The starting design was a 121-residue nanobody (VHH) modeled against NrdI, the class Ib ribonucleoside-diphosphate reductase assembly flavoprotein of Treponema pectinovorum.

Target sequence: MKIIYATAHGSTRKFLDKLAVTDALELKDGSEKVSEDFILFTPTTGNGLVPENVKTFLKDNHLHLKAVVGNCSSARHAKTFGFAADSISQEYKVPVLFKYEGEGSQSDVTIMKNLIAAW

Starting nanobody: QVQLQESGGGLVQPGGSLRLSCAASGRTEGIESMSWFRQAPGKEREFVATAYWDSDLTFYADSVQGRFTVSRDNAKNTVYLQMNSLKPEDTAVYYCAIIRRGSPGANKLYWGQGTQVTVSS

Predicted starting complex, target first:
């Protein structure tokens, strides 16, 4: 399963490093094209907004999207926690696999390894 | 803190049906969904289906789409997996799973004990 990700401050890249994922594609402007099924990692921007590069990418590539993982900067806003992932899930009919804060804790790494192995 | 109890597995012929249940008990706050996974002999555990608590959203693996239906009973904290048109390839131990969200660094993945489904021709 291919991993594709967006990141704002490098937190997602650090989490993927902890997962030992070495072949992930980082989205730049979102014009990238893929021919493989993938899991998307995305932060939430603003008050629950999907990043623009992610929105652009999914317009052309959503048929290969299998699940989404949400990253959030603060759990204190639980109502808006991971809303970008929820929005993508609702629009493209794919599950939210997991949501994590910051660079991910060791427990988050353990959870995510189990879930990726099963996807 | 959370216990998951699967039931409903068994032996069935190809084309048959089974209904699995997964009941959650204990501290169930912060659970957004319950998911079904399966593990066939010699294979990795794989995703099957998800039901959400606070919406009617459901999701299925491609291999089971159109044959399996997931549903929920929120009053009983229970998710069901209706499996129709069963094939030998569906033979596996079926697990339910949840993630209980906690404070940062305290998220935890819970698995049930599993229930065996055998589809034998």
């Amino acid at each position: 399963m291919k991993i594709i990700y967006a990141t704002a401050h490098g937190s997602t890249r650090k989490f993927l490093d902890k997962l030992a994922v070495t072949d992930a594609l980082e989205l730049k402007d979102g014009s990238e094209k893929v021919s493989e099924d993938f899991i998307l990692f995305t932060p939430t921007t603003g008050n629950g907004l999907v990043p623009e590069n992610v929105k652009t990418f999914l317009k052309d590539n959503h048929l290969h999207l299998k699940a989404v993982v949400g990253n959030c900067s603060s759990a204190r806003h639980a109502k808006t926690f991971g809303f970008a992932a929820d929005s993508i899930s609702q629009e493209y009919k794919v599950p939210v696999l997991f949501k994590y804060e910051g660079e991910g804790s060791q427990s988050d790494v353990t959870i995510m390894k189990n879930l990726i192995a099963a996807w | 803190q959370v216990q998951l109890q699967e039931s409903g597995g068994g032996l069935v012929q190809p084309g048959g049906s089974l209904r699995l249940s997964c009941a959650a008990s204990g501290r169930t706050e912060g659970i957004e969904s319950m998911s079904w996974f399966r593990q066939a002999p010699g294979k990795e555990r794989e995703f099957v289906a998800t039901a959400y608590w606070d919406s009617d959203l459901t999701f299925y693996a491609d291999s089971v789409q159109g044959r399996f239906t997931v549903s929920r009973d929120n009053a009983k904290n229970t998710v069901y997996l209706q499996m129709n048109s069963l094939k030998p390839e569906d033979t596996a131990v079926y697990y339910c799973a949840i993630i209980r969200r906690g404070s940062p660094g305290a998220n935890k993945l819970y698995w049930g004990q599993g229930t065996q489904v055998t589809v034998s021709s």

All structures and binding effects described here were predicted by computation, not measured. Residues are numbered sequentially along each chain, not by an antibody scheme.

The nanobody engaged through both framework and loops. Framework F37 and F47 lay against target A118 and W119, and D62 formed a salt bridge with target K66. In CDR2, Y52 hydrogen-bonded to the backbone of target V96, and F59 covered target K93, V94 and P95. In CDR3, I99 and L109 together met target F98, I111 and N114, while R101, G105 and N107 supplied hydrogen bonds. Each step mutated the current lead, the best design up to that point.

## Step 1: position 52

Y to E at position 52 was a predicted improvement on the starting design. The tyrosine's bond to target V96 disappeared, and glutamate only grazed target S89 and V96, so local contacts did not explain the gain. A new backbone hydrogen bond from binder N107 to target S107 may have contributed. E52 was kept.

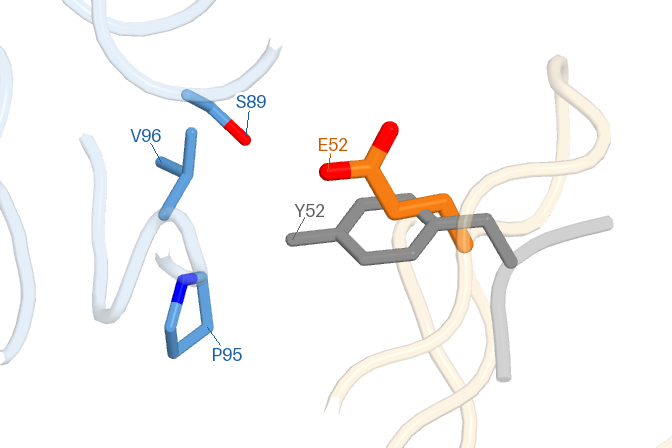
Y to E at position 52 near target S89, P95 and V96, with the old side chain gray, the new one orange and target residues blue. Only one of the repeated predictions is pictured each time, with dashes for its possible hydrogen bonds; the description keeps to bonds found in a majority of the models.

## Step 2: positions 52 and 107

The short version for E to Y at position 52 with N to S at position 107: much worse predicted binding. Tyrosine recovered its bond to target V96, but serine rested on target F98 without asparagine's hydrogen bonds to target S107 and D108. The cost could not be apportioned between the mutations, and both were discarded.

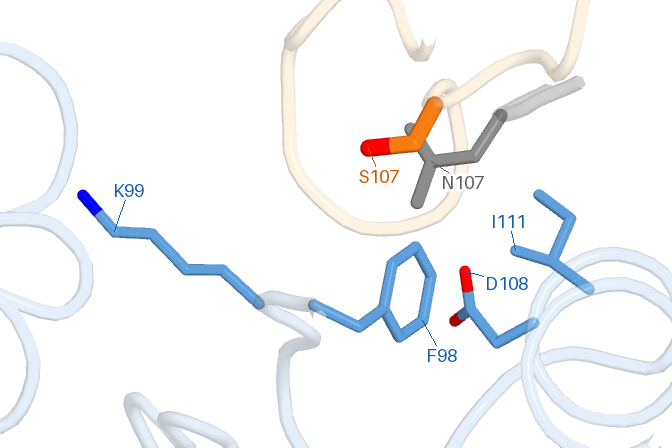
N to S at position 107, near target F98, K99 and D108.

## Step 3: position 107

Modeled here was N to R at position 107, which appeared to impair binding severely. Asparagine had bonded to target S107 and D108, but the variant could not be placed reliably, leaving the cause uncertain. N107 stayed.

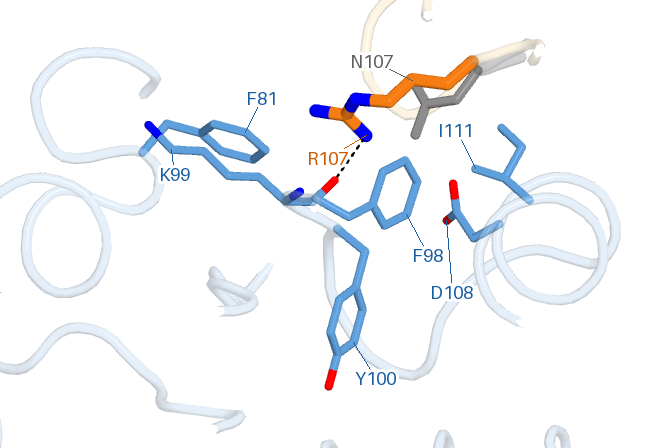
N to R at position 107, near target F81, F98 and D108.

## Step 4: positions 33 and 57

S to T at position 33 with L to N at position 57 gave a computed improvement on the current lead. Neither residue at 33 touched the target consistently, and asparagine lost leucine's faint contact with target S89. The contacts offered no explanation, and neither mutation could be credited alone. Both were carried forward.

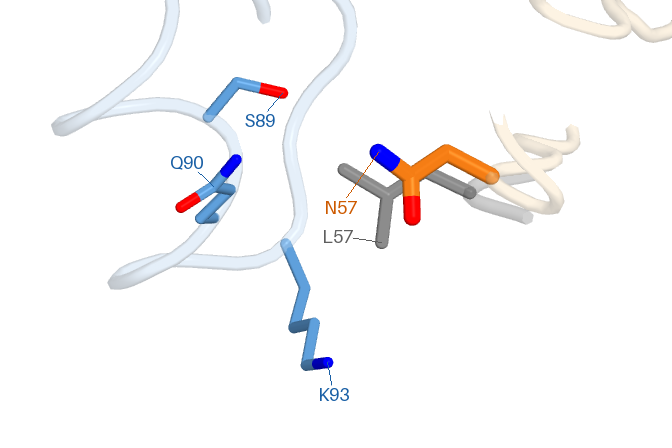
L to N at position 57, near target S89, Q90 and K93.

## Step 5: positions 50 and 56

In short, T to V at position 50 with D to G at position 56 was predicted to bind better. Valine, like threonine, only brushed target P95, and position 56 had no lasting contact either way. A more hydrophobic surface or a more flexible loop might have helped, but the two were not separated. Both joined the current lead.

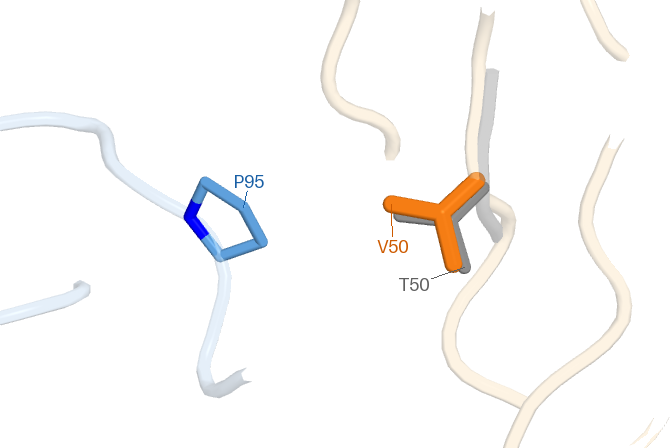
T to V at position 50, beside target P95.

## Step 6: position 59

When F to M at position 59 was modeled, it appeared to enhance binding. Phenylalanine had lain on target K93, V94 and P95; methionine reached target I39, K66, A67, P95 and L97. Its flexible chain plausibly fitted this largely hydrophobic patch better than a rigid ring.

The wider interface shifted too. Binder T33 met target L97, binder F37 traded target W119 for L115, and binder R45 hydrogen-bonded to target N114, while binder R101 and G105 each lost a contact. M59 was kept.

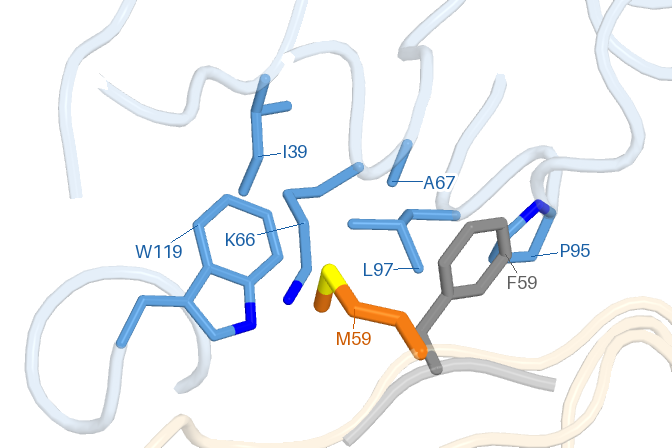
F to M at position 59 near target I39, A67, P95 and L97, with the old binder laid onto the new pose.

## Step 7: position 107

N to R at position 107 brought no appreciable predicted change from the current lead. Arginine leaned on target F98 and K99 but gave up hydrogen bonds to target K99, S107 and D108. Since this mutation had fared badly in step 3, its effect evidently depended on the surrounding design. It was not adopted.

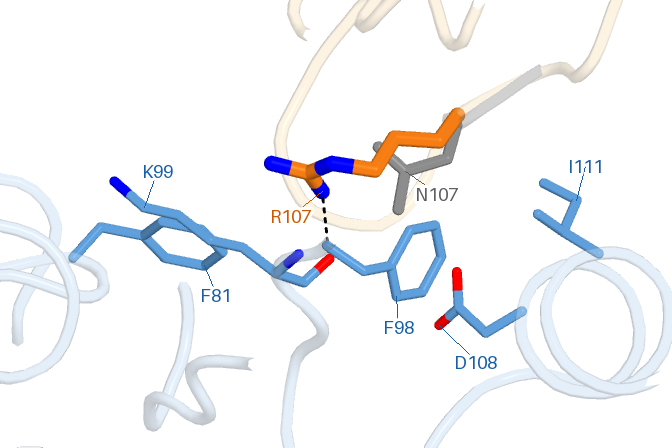
N to R at position 107, beside target F98, K99 and D108.

## Step 8: position 52

The short version for E to N at position 52: little change expected in binding. Asparagine retained the packing against target P95 and V96 and the bond to the V96 backbone. It lost a hydrogen bond to target S89 but removed a negative charge near target D86, effects that may have canceled. E52 remained.

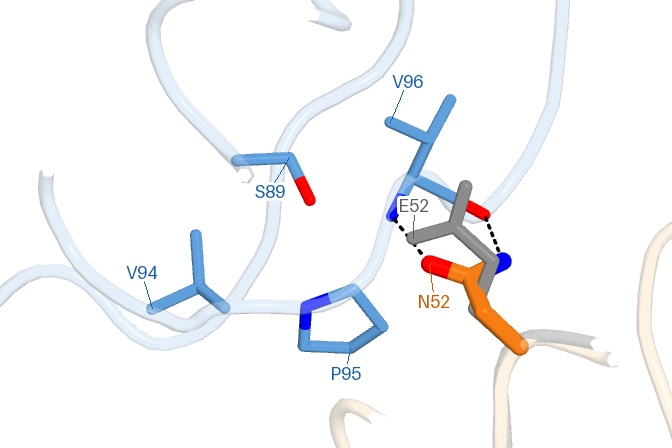
E to N at position 52, near target S89, P95 and V96.

## Step 9: position 105

In the model, G to L at position 105 appeared to leave binding unaffected. Glycine had skimmed target S105 and S107, whereas leucine settled against target F81 and E101. Binder R101 gained packing with target K99, but binder R45 and L109 both lost target N114, perhaps offsetting the additions. G105 stayed.

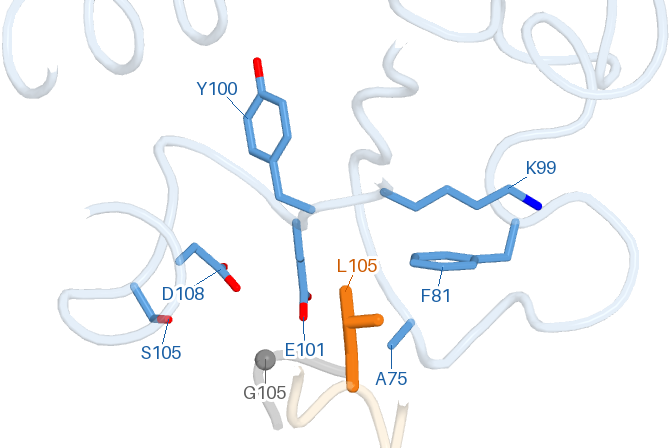
G to L at position 105, near target F81 and E101.

## Step 10: position 55

S to I at position 55 was a predicted regression from the current lead. Serine had lightly touched target S89, and isoleucine found no stable partner. Binder E52 shed its repulsion with target D86 but also its packing on V96, and binder R45 lost its bond to target N114. The branched side chain may have displaced CDR2; it was dropped.

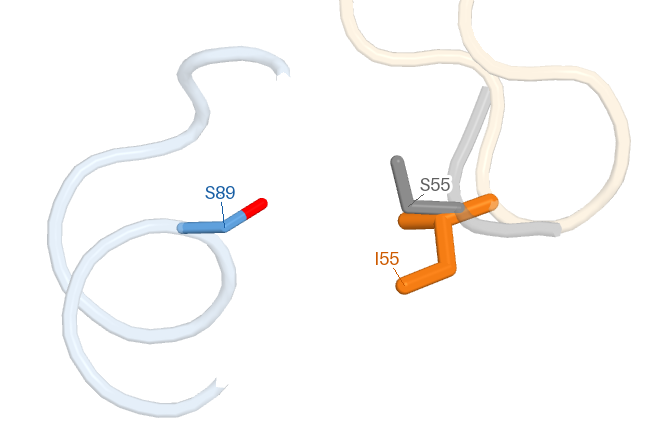
S to I at position 55, beside target S89.

## Step 11: positions 107 and 108

In brief, N to R at position 107 with K to E at position 108 left predicted binding about the same. Arginine kept only the contact with target F98, and binder F47 lost its backbone bond to target A118. Position 108 hardly reached target I111 with either charge, which may explain why reversal was tolerated. Neither mutation was retained.

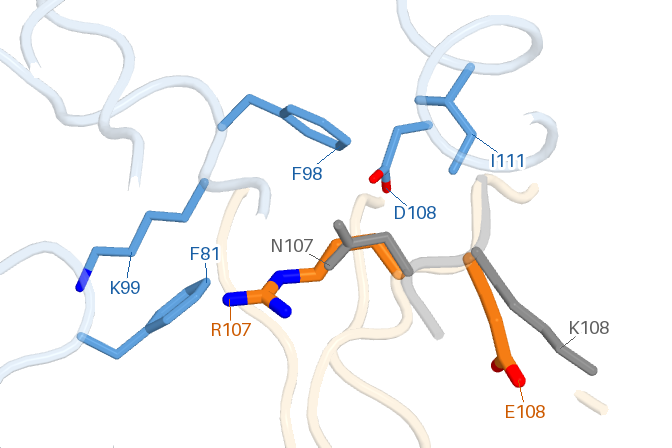
N to R at position 107 and K to E at position 108, near target F98 and I111.

## Step 12: position 109

The mutation modeled was L to Y at position 109, and it appeared to weaken binding greatly. Leucine had nestled against I111, N114 and L115 on a target helix; tyrosine kept only I111. Despite new contacts elsewhere, binder F37 lost its packing on target A118, and binder R45 and F47 lost their hydrogen bonds to that helix. The larger ring probably disturbed the fit, and L109 stayed.

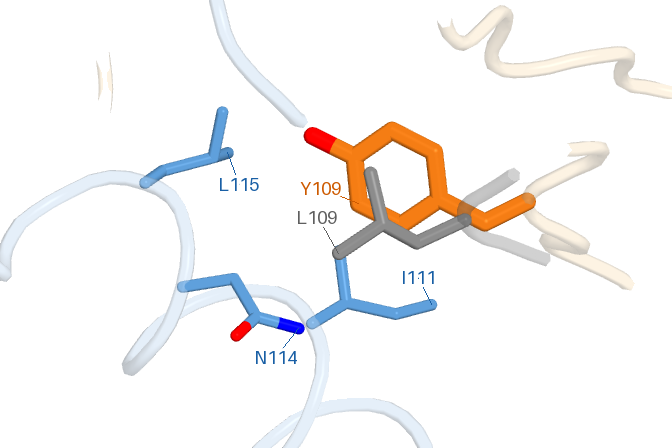
L to Y at position 109, near target I111, N114 and L115.

## Step 13: position 109

L to T at position 109 was a large computed regression. No dependable placement emerged, so threonine's contacts were unknown. Shorter and more polar, it may have been unable to replace leucine against target I111 and L115. The current lead stood.

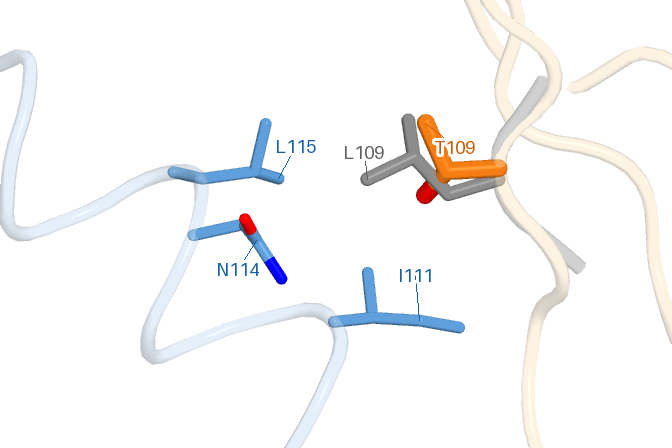
L to T at position 109 near target I111, N114 and L115, with the variant laid onto the earlier design's pose.

## Step 14: positions 104 and 107

The short version for P to L at position 104 with N to R at position 107: likely no change in modeled binding. Leucine lost proline's contact with target E101. Arginine lay on target F98 and K99 and preserved the bond to the K99 backbone, though not those to target S107 and D108. The lost contacts seemed dispensable here, but neither mutation was kept.

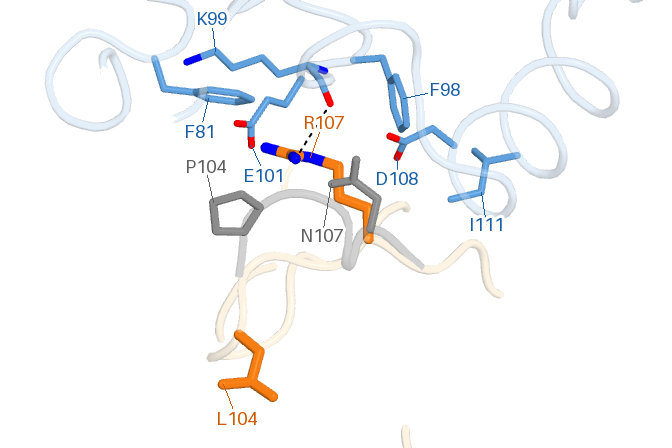
P to L at position 104 and N to R at position 107, near target F98, K99 and E101.

## Step 15: position 33

As modeled, T to F at position 33 appeared to impair binding sharply. Both side chains touched target L97, but binder V50 lost its own contact there, and binder R45 lost its bond to target N114. The ring may have crowded its neighbor away. T33 remained.

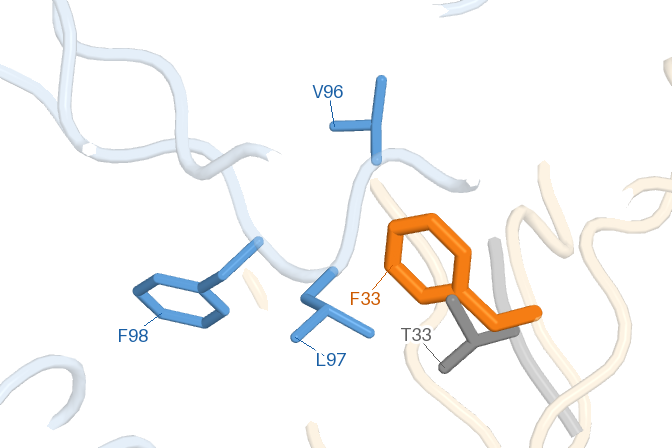
T to F at position 33, near target V96, L97 and F98.

## Step 16: positions 33 and 50

T to N at position 33 with V to L at position 50 was predicted to fall behind the current lead. Both original residues had rested on target L97; asparagine now bonded to its backbone, and leucine also reached target P95. Other contacts formed, but target A118 lost its packing with binder F37 and its bond to binder F47, suggesting that local gains came at the framework's expense. The pair was rejected.

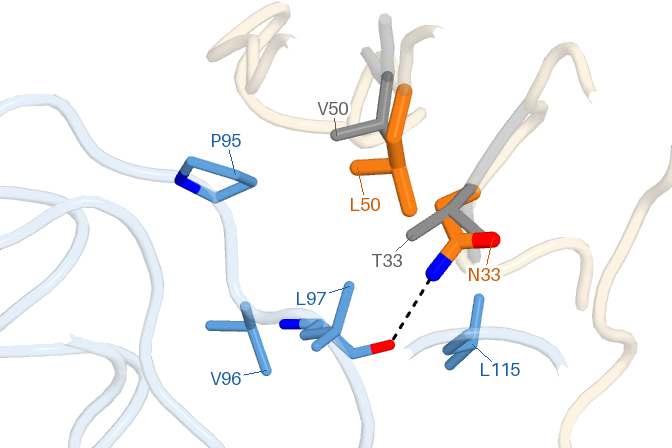
T to N at position 33 and V to L at position 50, near target P95 and L97.

## Step 17: position 101

Put briefly, R to S at position 101 was expected to leave binding much as it was. Serine lost arginine's contact with target F81, but binder P104 picked up that ring, possibly compensating. Binder N107 and L109 also each lost a contact. R101 stayed.

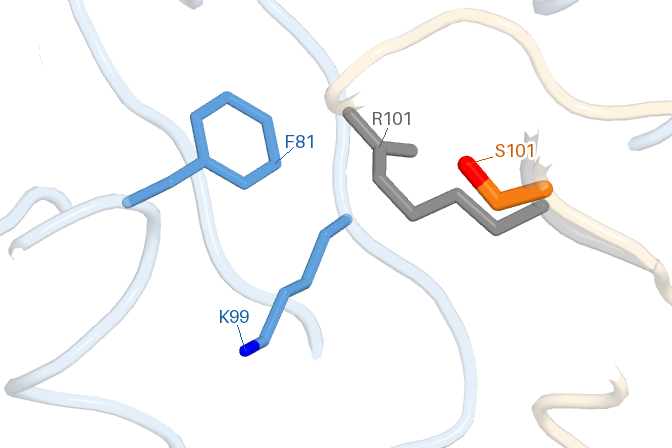
R to S at position 101, near target F81 and K99.

## The resulting design

The best design was the one reached in step 6: QVQLQESGGGLVQPGGSLRLSCAASGRTEGIETMSWFRQAPGKEREFVAVAEWDSGNTMYADSVQGRFTVSRDNAKNTVYLQMNSLKPEDTAVYYCAIIRRGSPGANKLYWGQGTQVTVSS

It carried T33, V50, E52, G56, N57 and M59, had a confidently modeled interface, and was predicted to bind far better than the start.

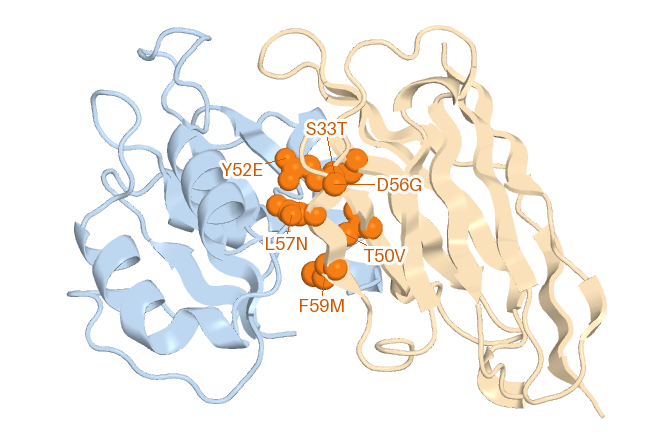
The final complex, with the target pale blue, the binder pale orange and side chains that differ from the start as orange spheres.

The predictions favored moderately sized, mostly hydrophobic side chains on two target surfaces. Around target P95 and L97, that meant flexible methionine at binder position 59, with compact T33 and V50. Along the target helix from I111 to A118, it meant leucine at binder position 109, supported by framework F37, R45 and F47.

Polar residues suited the neighboring stretch. Glutamate or asparagine at binder position 52 bonded to the target V96 backbone, and binder N57, initially without a partner, ended up hydrogen-bonded to target S89 and V94. Binder positions 101, 104, 105 and 108 tolerated the mutations tried without benefit, while asparagine was the safer choice at 107.

The predictions argued against tyrosine or threonine at binder position 109, phenylalanine at 33, isoleucine at 55, and N33 paired with L50. Added contacts brought no predicted gain when the framework's hold on the target helix loosened.